# A nanobody against a DUF6378 domain-containing protein

The target was a DUF6378 domain-containing protein from Alphaproteobacteria.

Target sequence: MKAADFLSQVALIVRERGEVYGDPRANLGDTAARWSATLGHKVTPAQVCLCMVDLKMSRLKASPRHLDSLQDICGYISLLAEIVTD

Starting nanobody, numbered sequentially along the chain: QVQLQESGGGLVQAGGSLRLSCAASGSVTSVNLMGWYRQAPGKQREFVAISLRRNTDYAGSVKGRFTISRDNAKNTVYLQMNSLEPEDTAVYYCNVNAGGYMYWGQGTQVTVSA

Modelled complex:
């Protein structure tokens, strides 16, 4: 698969997840609030994106050919880009 | 492990129609992405169409002429190709994401004569 085709697939996946699971930015906000309570200090939605990328990187270490983990990393980076360019 | 079986290719005159099928078998749980690519002689493989559960997308050159559909019960994806043109001549490859991995079929030849 060419890199540009992979990125096109990620774009479609991100759109469909928004339709099925609701606004991803609202979900990041809820996660950040829950992690803040768990950790006892403020966690931002941008930091949630970074930590989710770390989780998927750990999965790729064990399974480097796992396409869903590759797609998920790009999805979280894209949401981070949305947050930081707002 | 997933095996893909493509069918429906052949020779057709310009303006004609063909319907391609691709059936996935083996360990086919968690099939969420199915699609079609093509490769013309001397060219790189190019995107044609993709289907998720609710959304589809097409290459600009085939929009309005090609329709992707799927039968999730059979783990089968279809490509309805209408208003075929000689430039649609290529080997058409099915691809599937199953269990988090991408699989490719062996290809089926489509030839469109002037």
């Amino acid at each position: 698969m060419k890199a540009a085709d992979f990125l096109s697939q990620v774009a479609l996946i991100v759109r469909e997840r928004g339709e099925v699971y609701g606004d991803p930015r609202a979900n990041l906000g809820d996660t950040a609030a829950r992690w803040s309570a768990t950790l006892g200090h403020k966690v931002t939605p941008a930091q949630v994106c970074l930590c989710m990328v770390d989780l998927k990187m750990s999965r790729l270490k064990a399974s480097p050919r796992h396409l869903d983990s590759l797609q998920d990393i790009c999805g979280y980076i894209s949401l981070l880009a949305e947050i930081v360019t707002d | 492990q997933v095996q893909l079986q493509e069918s429906g290719g052949g020779l057709v005159q310009a303006g004609g129609s063909l319907r391609l099928s691709c059936a996935a078998s083996g360990s086919v749980t968690s099939v969420n992405l199915m699609g079609w690519y093509r490769q013309a002689p001397g060219k790189q493989r190019e995107f044609v169409a993709i289907s998720l559960r609710r959304n589809t997308d097409y290459a600009g050159s085939v929009k309005g002429r090609f329709t992707i559909s799927r039968d999730n019960a059979k783990n089968t994806v279809y490509l309805q190709m209408n208003s075929l043109e000689p430039e649609d001549t290529a080997v058409y490859y099915c691809n599937v994401n199953a269990g988090g991995y991408m699989y490719w079929g062996q290809g089926t030849q489509v030839t469109v004569s002037a």

All structures and binding effects described here are computational predictions, not measurements.

## CDR3 and CDR1 around target Asp68

The first variant was Asn97Phe + Tyr101Ser, both in CDR3. Asn97 had rested against target Leu67 and hydrogen-bonded to Asp68, while Tyr101 lay against the target's Arg65 and His66. The variant ranked lower than the starting design and could not be placed reliably on the target. Removing a polar partner for Asp68 or an aromatic surface may have been responsible.

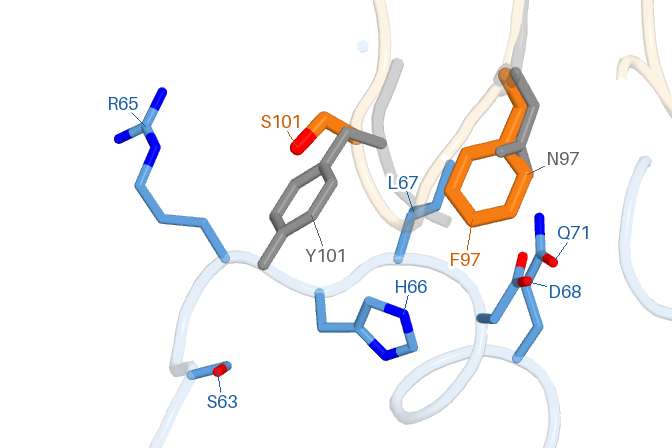
Asn97Phe + Tyr101Ser overlaid on the starting pose near target Arg65, His66, Leu67 and Asp68, with old side chains gray, new ones orange and target residues blue. These views use one predicted model apiece and draw its polar contacts as dashes; a bond that most other predictions lack is treated as absent in the text.

Next came Asn32Arg + Leu33Ile + Asn97Gln. In CDR1, Asn32 had made no consistent contact and Leu33 only grazed target Gln9 and Gln71; Asn97 again met target Leu67 and Asp68. The predicted gain was large, and this variant became the template, the best design so far and the basis for further mutations. Arg32 formed salt bridges with target Asp68 and Asp72 and a hydrogen bond to Gln71, despite the like charge of target Arg17 nearby. Ile33 settled against target Gln9, and the longer Gln97 added a hydrogen bond to target Gln71. Better pairing with this acidic, polar patch probably helped, though no mutation could be credited alone.

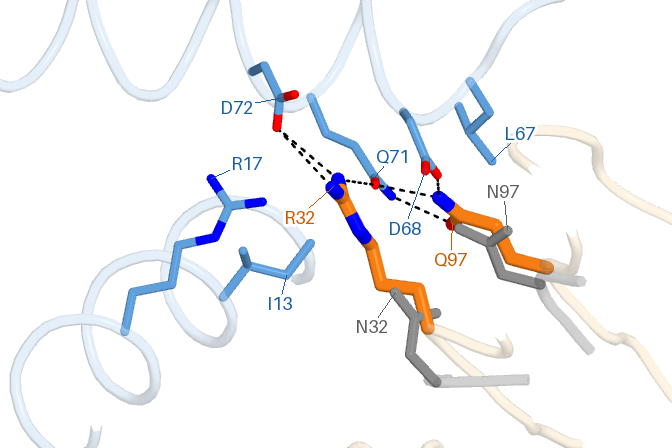
Asn32Arg and Asn97Gln beside target Arg17, Leu67, Asp68, Gln71 and Asp72.

Gly100Arg changed a residue whose backbone had hydrogen-bonded to the backbones of target Leu67 and Asp68. It was expected to be a weaker binder than the template. Arg100 formed a salt bridge with target Asp68, but lost the backbone bond to it and approached the positive target Arg59. Meanwhile, the binder's Arg32 lost its salt bridges, suggesting that the arginines competed for the same patch.

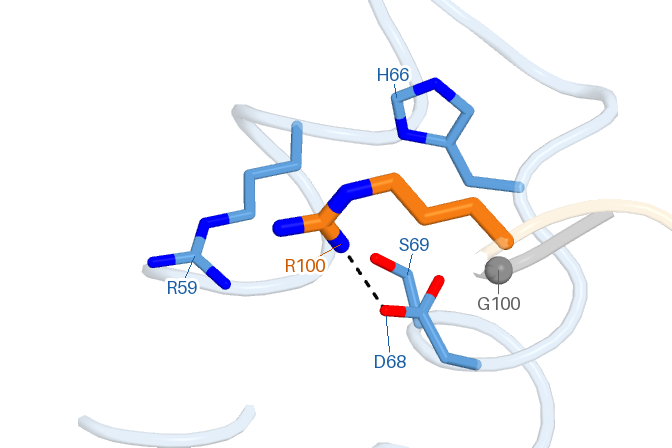
Gly100Arg near target Arg59, His66 and Asp68.

Met102Gly removed a CDR3 side chain that had lain against target Met1 and Leu67. The variant ranked higher and became the template. Gly102 made only faint contact with target Leu67, so the contacts did not explain the improvement; the loop may have fitted more easily with a small, flexible residue.

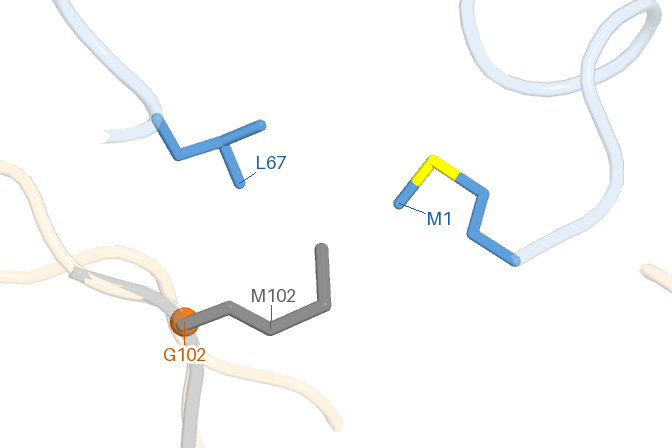
Met102Gly beside target Met1 and Leu67.

## CDR1 and CDR2 along the target's N-terminal helix

In Ile33Leu + Asp57Glu + Gly99Asn, the original residues had touched target Gln9, Leu12 and, only slightly, His66, respectively. The ranking was about the same, and the template stayed. Leu33 kept the contact with target Gln9, Asn99 remained peripheral, and Glu57 formed a salt bridge with target Arg15. Loss of the hydrogen bond from framework Tyr37 to target Gln9 may have offset that bridge.

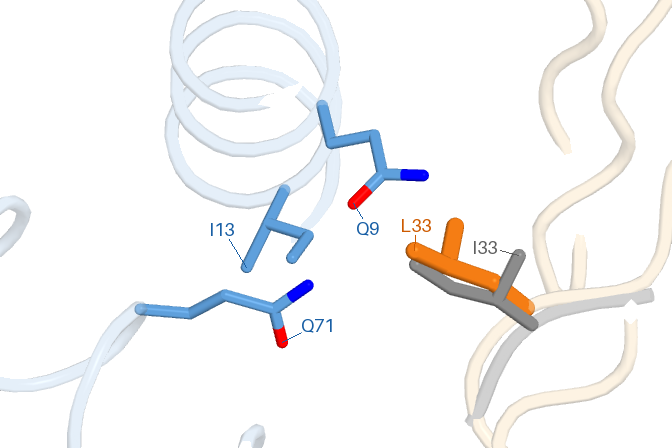
Ile33Leu near target Gln9, Ile13 and Gln71.

Val31Ile enlarged a CDR1 residue that had no lasting contact with the target. Predicted binding was essentially unchanged, and Val31 was retained. Isoleucine did not reach the target either, which probably explained the indifference.

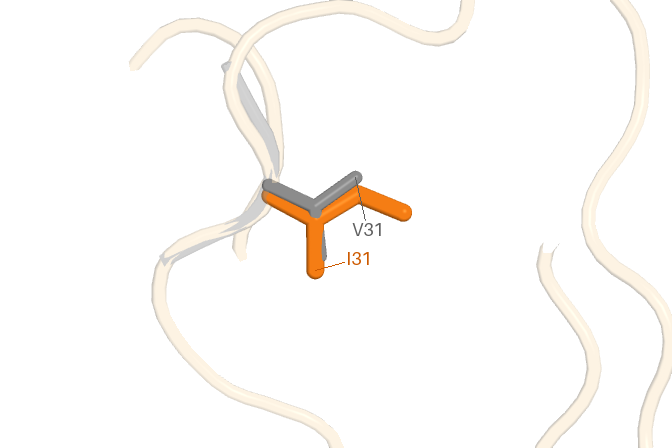
Val31Ile, with no target residue close enough to be drawn.

Arg53Thr + Asp57Glu + Tyr101Ser spanned CDR2 and CDR3. Arg53 had hydrogen-bonded to target Tyr21 and, through its backbone, to Glu16; Asp57 touched target Leu12, and Tyr101 covered target Arg65 and His66. The result was a predicted loss. Thr53 kept only the backbone bond, Glu57 stayed against target Leu12, and Ser101 merely brushed target Leu67. The binder's Gly100 also lost its bond to target Asp68, so a loosened CDR3 was a plausible cause.

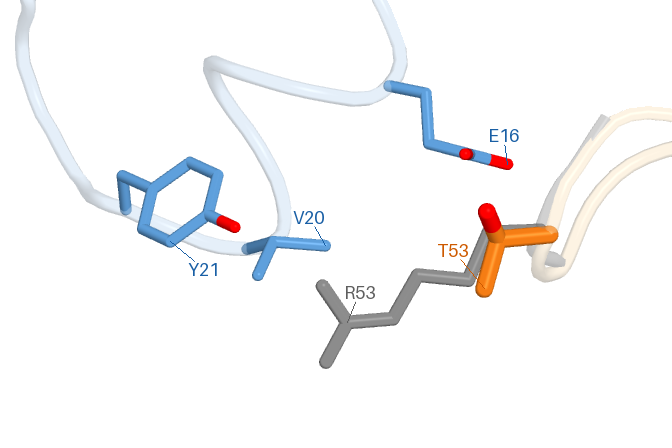
Arg53Thr near target Glu16, Val20 and Tyr21.

Arg53Gln altered the same partner of target Glu16 and Tyr21 by itself. It ranked level with the template and was not adopted. Gln53 preserved the backbone bond to target Glu16 but not the bond to Tyr21, suggesting that the latter and the positive charge were dispensable.

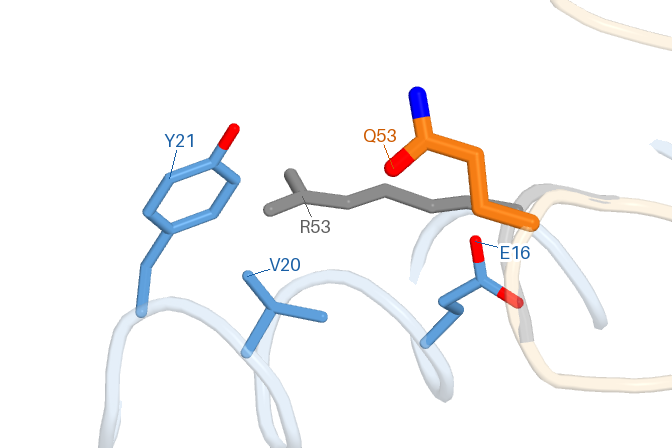
Arg53Gln near target Glu16, Val20 and Tyr21.

## The CDR2 hydrophobic contact and the CDR3 loop

Leu52Phe + Gly100Ala + Gly102Glu enlarged three residues. Leu52 had nestled against target Leu12, Ile13 and Glu16, Gly100 bonded to the target backbone at Leu67 and Asp68, and Gly102 skimmed target Leu67. The variant was expected to be a much weaker binder, and its placement on the target was uncertain. Crowding, or a stiffer CDR3 without those glycines, could have contributed.

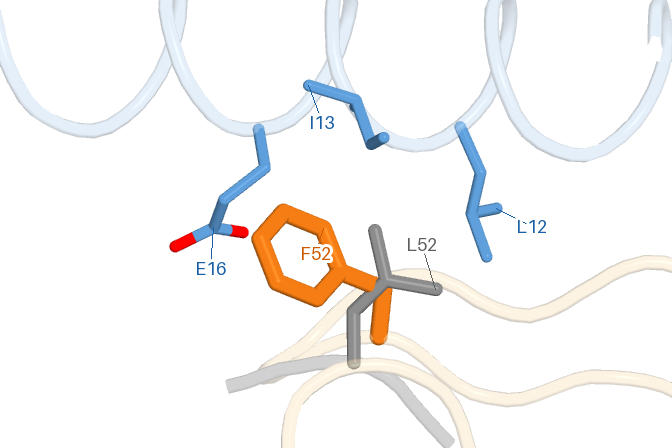
Leu52Phe with target Leu12, Ile13 and Glu16.

Tyr101Leu replaced the ring lying against target Arg65 and His66 with an aliphatic side chain. There was no clear predicted gain or loss, and tyrosine stayed. Leu101 still met target Arg65, although its His66 contact and the bond from binder Gly100 to target Asp68 disappeared. A sizeable nonpolar residue apparently sufficed here.

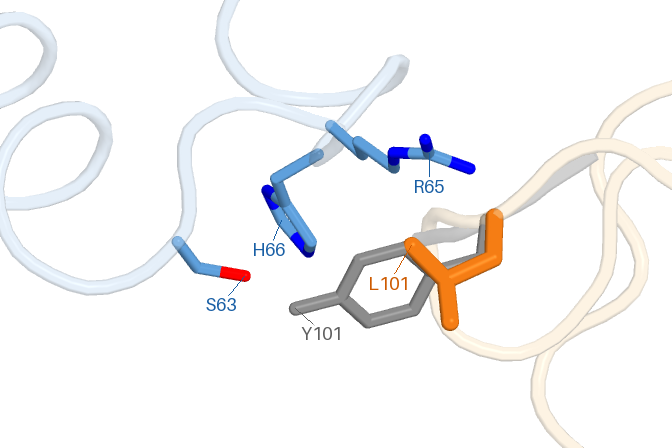
Tyr101Leu near target Ser63, Arg65 and His66.

In Gln97Met + Tyr101Arg, the glutamine had touched target Leu67 and hydrogen-bonded to Asp68 and Gln71, while the tyrosine covered target Arg65 and His66. This variant ranked far lower, with no dependable binding geometry. Methionine could not reproduce the amide's hydrogen bonds, and arginine would have put a positive charge near target Arg65; either might have hurt.

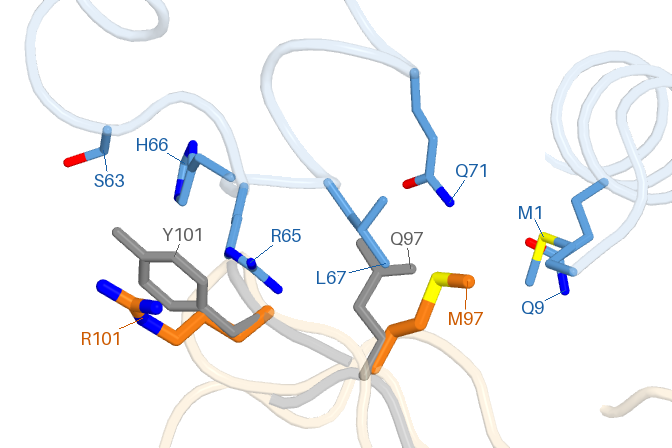
Gln97Met + Tyr101Arg with target Arg65, His66, Leu67 and Gln71.

Gly99Trp put a bulky ring at a position that had only grazed target His66. The predicted loss was large. Trp99 gained no real contact, while the binder's Arg32 lost its salt bridge to target Asp72 and part of its hold on Asp68. Since asparagine had been tolerated in a combination, the likely problem was bulk disturbing the neighboring CDR1.

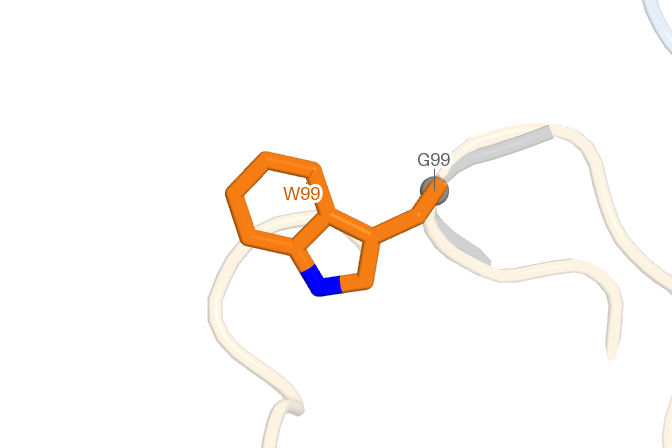
Gly99Trp, with no target residue within drawing range.

## Contacts with target Glu16, Glu19 and Asp68

Leu52Phe + Asn55Phe + Asp57Tyr brought aromatic rings into CDR2. Leu52 had met target Leu12, Ile13 and Glu16, Asn55 hydrogen-bonded to target Glu16 and Glu19, and Asp57 touched target Leu12. The variant ranked lower. Phe52 retained the leucine's contacts and Tyr57 lay against target Ser8, but Phe55 touched the target glutamates without hydrogen-bonding to them. The backbone bond from binder Arg53 to target Glu16 also vanished. Nonpolar contact seemed a poor substitute for this polar network.

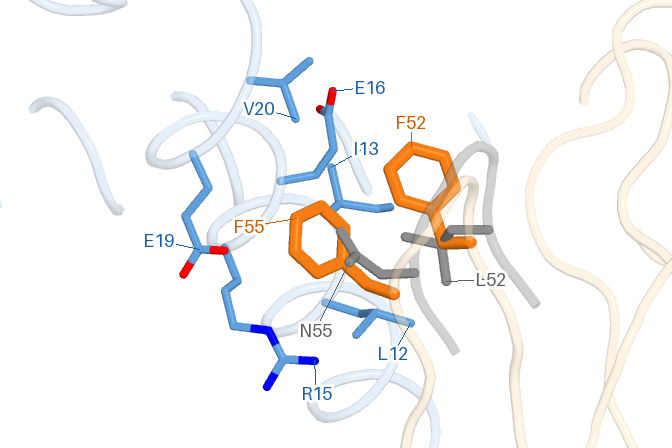
Leu52Phe and Asn55Phe along target Leu12, Ile13, Glu16 and Glu19.

Gly100Asn placed a neutral side chain on the residue paired with the backbone of target Leu67 and Asp68. It was expected to be a weaker binder. Asn100 gained a hydrogen bond to target His66 but lost the backbone bond to Asp68, and the binder's Arg32 lost contacts with target Asp68 and Gln71. The resemblance to Gly100Arg suggested that a side chain here, charged or not, disturbed the fit.

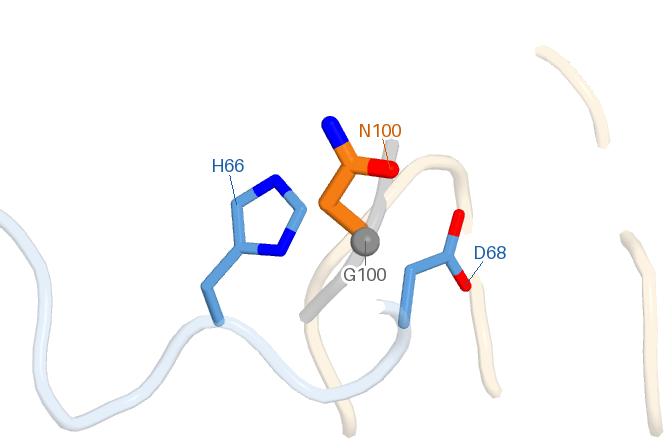
Gly100Asn beside target His66 and Asp68.

Arg32Asn + Arg53Gly + Asp57Glu followed. Arg32 had engaged target Asp68, Gln71 and Asp72, Arg53 bonded to target Glu16 and Tyr21, and Asp57 touched target Leu12. A large predicted loss resulted. Asn32 scarcely reached target Asp68, Glu57 only brushed target Arg15, and Gly53 made no steady contact. The binder's Arg54 and Asn55 also lost their backbone bonds to target Glu16. Weakening both acidic sites at once probably accounted for the size of the drop.

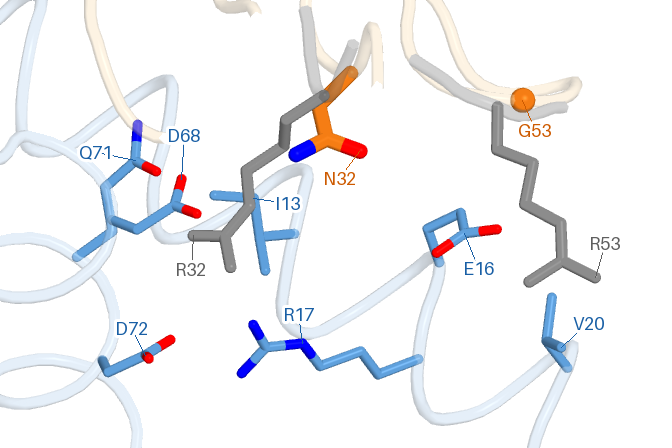
Arg32Asn and Arg53Gly with target Glu16, Asp68, Gln71 and Asp72.

Arg32Asn + Leu52Thr changed the partner of target Asp68, Gln71 and Asp72 together with the leucine against target Leu12, Ile13 and Glu16. It ranked below the template. Asn32 made no stable contact, while Thr52 kept target Leu12 and hydrogen-bonded to Glu16 but no longer reached Ile13. The new bond apparently could not make up for the missing salt bridges and nonpolar surface.

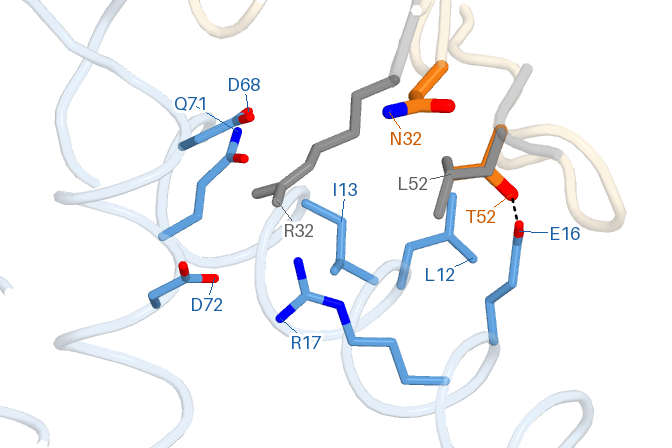
Arg32Asn + Leu52Thr with target Leu12, Ile13, Glu16, Asp68 and Asp72.

## The edge of CDR2 near target Leu12

In Asp57Leu + Gln97Asn, the aspartate had touched target Leu12, and the glutamine had met target Leu67, Asp68 and Gln71. The variant was expected to be a weaker binder. Leu57 stayed against target Leu12, whereas Asn97 kept only the contact with target Leu67. The shorter amide's missing hydrogen bonds were the likelier cause.

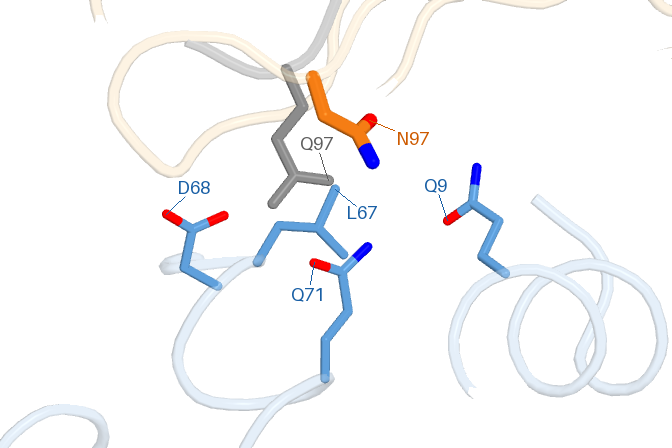
Gln97Asn near target Leu67, Asp68 and Gln71.

Asp57Leu + Gly99Asn again replaced the aspartate beside target Leu12, along with the glycine that grazed target His66. This pair gave a predicted gain and became the template. Leu57 only brushed target Ser8 and Leu12, and Asn99 remained marginal, but the binder's Ile50 and Asn55 now lay against target Leu12. Removing a charge beside that hydrophobic residue may have let CDR2 settle, although neither mutation was tested alone.

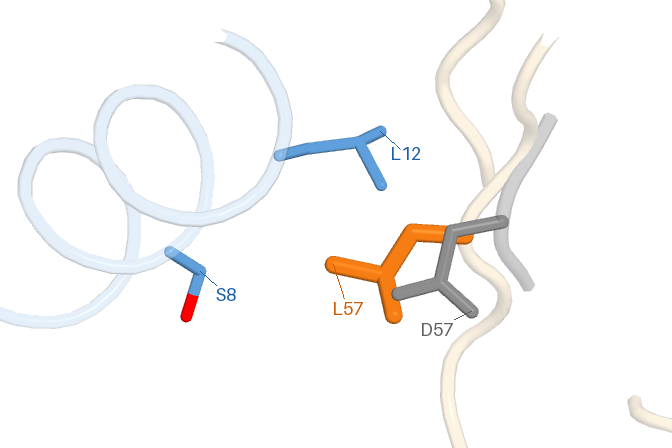
Asp57Leu near target Ser8 and Leu12.

In Asn55Glu + Thr56Gly + Asn95Arg, Asn55 had touched target Leu12 and hydrogen-bonded to Glu16 and Glu19, while Thr56 and Asn95 only skimmed target Leu12 and Met1, respectively. The variant ranked lower. Glu55 kept the backbone bond to target Glu16 but lost the side-chain bonds and sat near the like-charged target Glu19. Gly56 and Arg95 added little, and framework Gln44 lost its hydrogen bond to target Lys2. Repulsion between glutamates was a likely contributor.

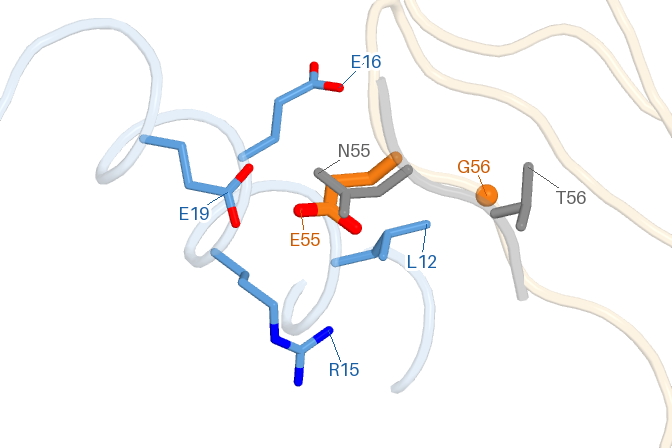
Asn55Glu and Thr56Gly near target Leu12, Arg15, Glu16 and Glu19.

## The complex as a whole

The best design carried Asn32Arg + Leu33Ile + Asp57Leu + Asn97Gln + Gly99Asn + Met102Gly. It ranked far higher than the starting nanobody, and its interface was predicted with confidence.

Final sequence: QVQLQESGGGLVQAGGSLRLSCAASGSVTSVRIMGWYRQAPGKQREFVAISLRRNTLYAGSVKGRFTISRDNAKNTVYLQMNSLEPEDTAVYYCNVQANGYGYWGQGTQVTVSA

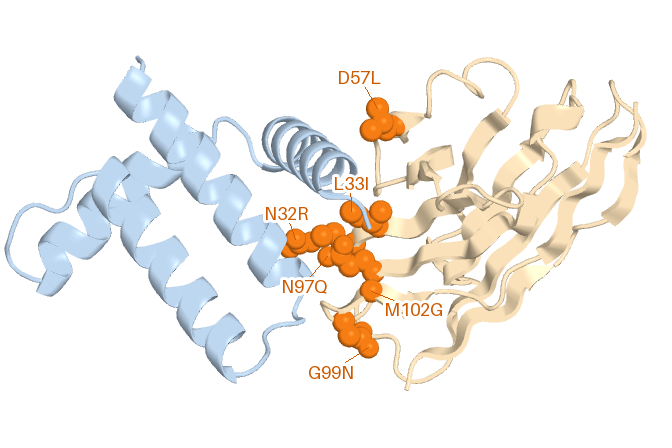
The final complex, with the target pale blue, the binder pale orange and the side chains that differ from the start as orange spheres.

## What the predictions favored

At the target's Asp68, Gln71 and Asp72, the predictions favored a long, positive side chain at binder position 32 and a long amide at 97, although both were changed only in combinations. In the rest of CDR3, they favored glycine at 100 for backbone pairing with target Leu67 and Asp68, glycine over methionine at 102, and tyrosine or leucine at 101 against target Arg65.

Along the target's N-terminal helix, they favored the binder's Ile50 and Leu52 against Leu12, with Leu52 also covering Ile13, and isoleucine or leucine at 33 against Gln9. Target Glu16 and Glu19 were best served by the backbone of binder residues 53 to 55 and a neutral hydrogen-bonding side chain, asparagine, at 55. Leu57 was favored when paired with Asn99 and with Gln97 in place.

The predictions argued against arginine or asparagine at binder position 100 and tryptophan at 99, all of which disturbed the contacts of binder Arg32. With less certainty, they also argued against nonpolar residues at 97, serine or arginine at 101, and acidic or aromatic residues at 55.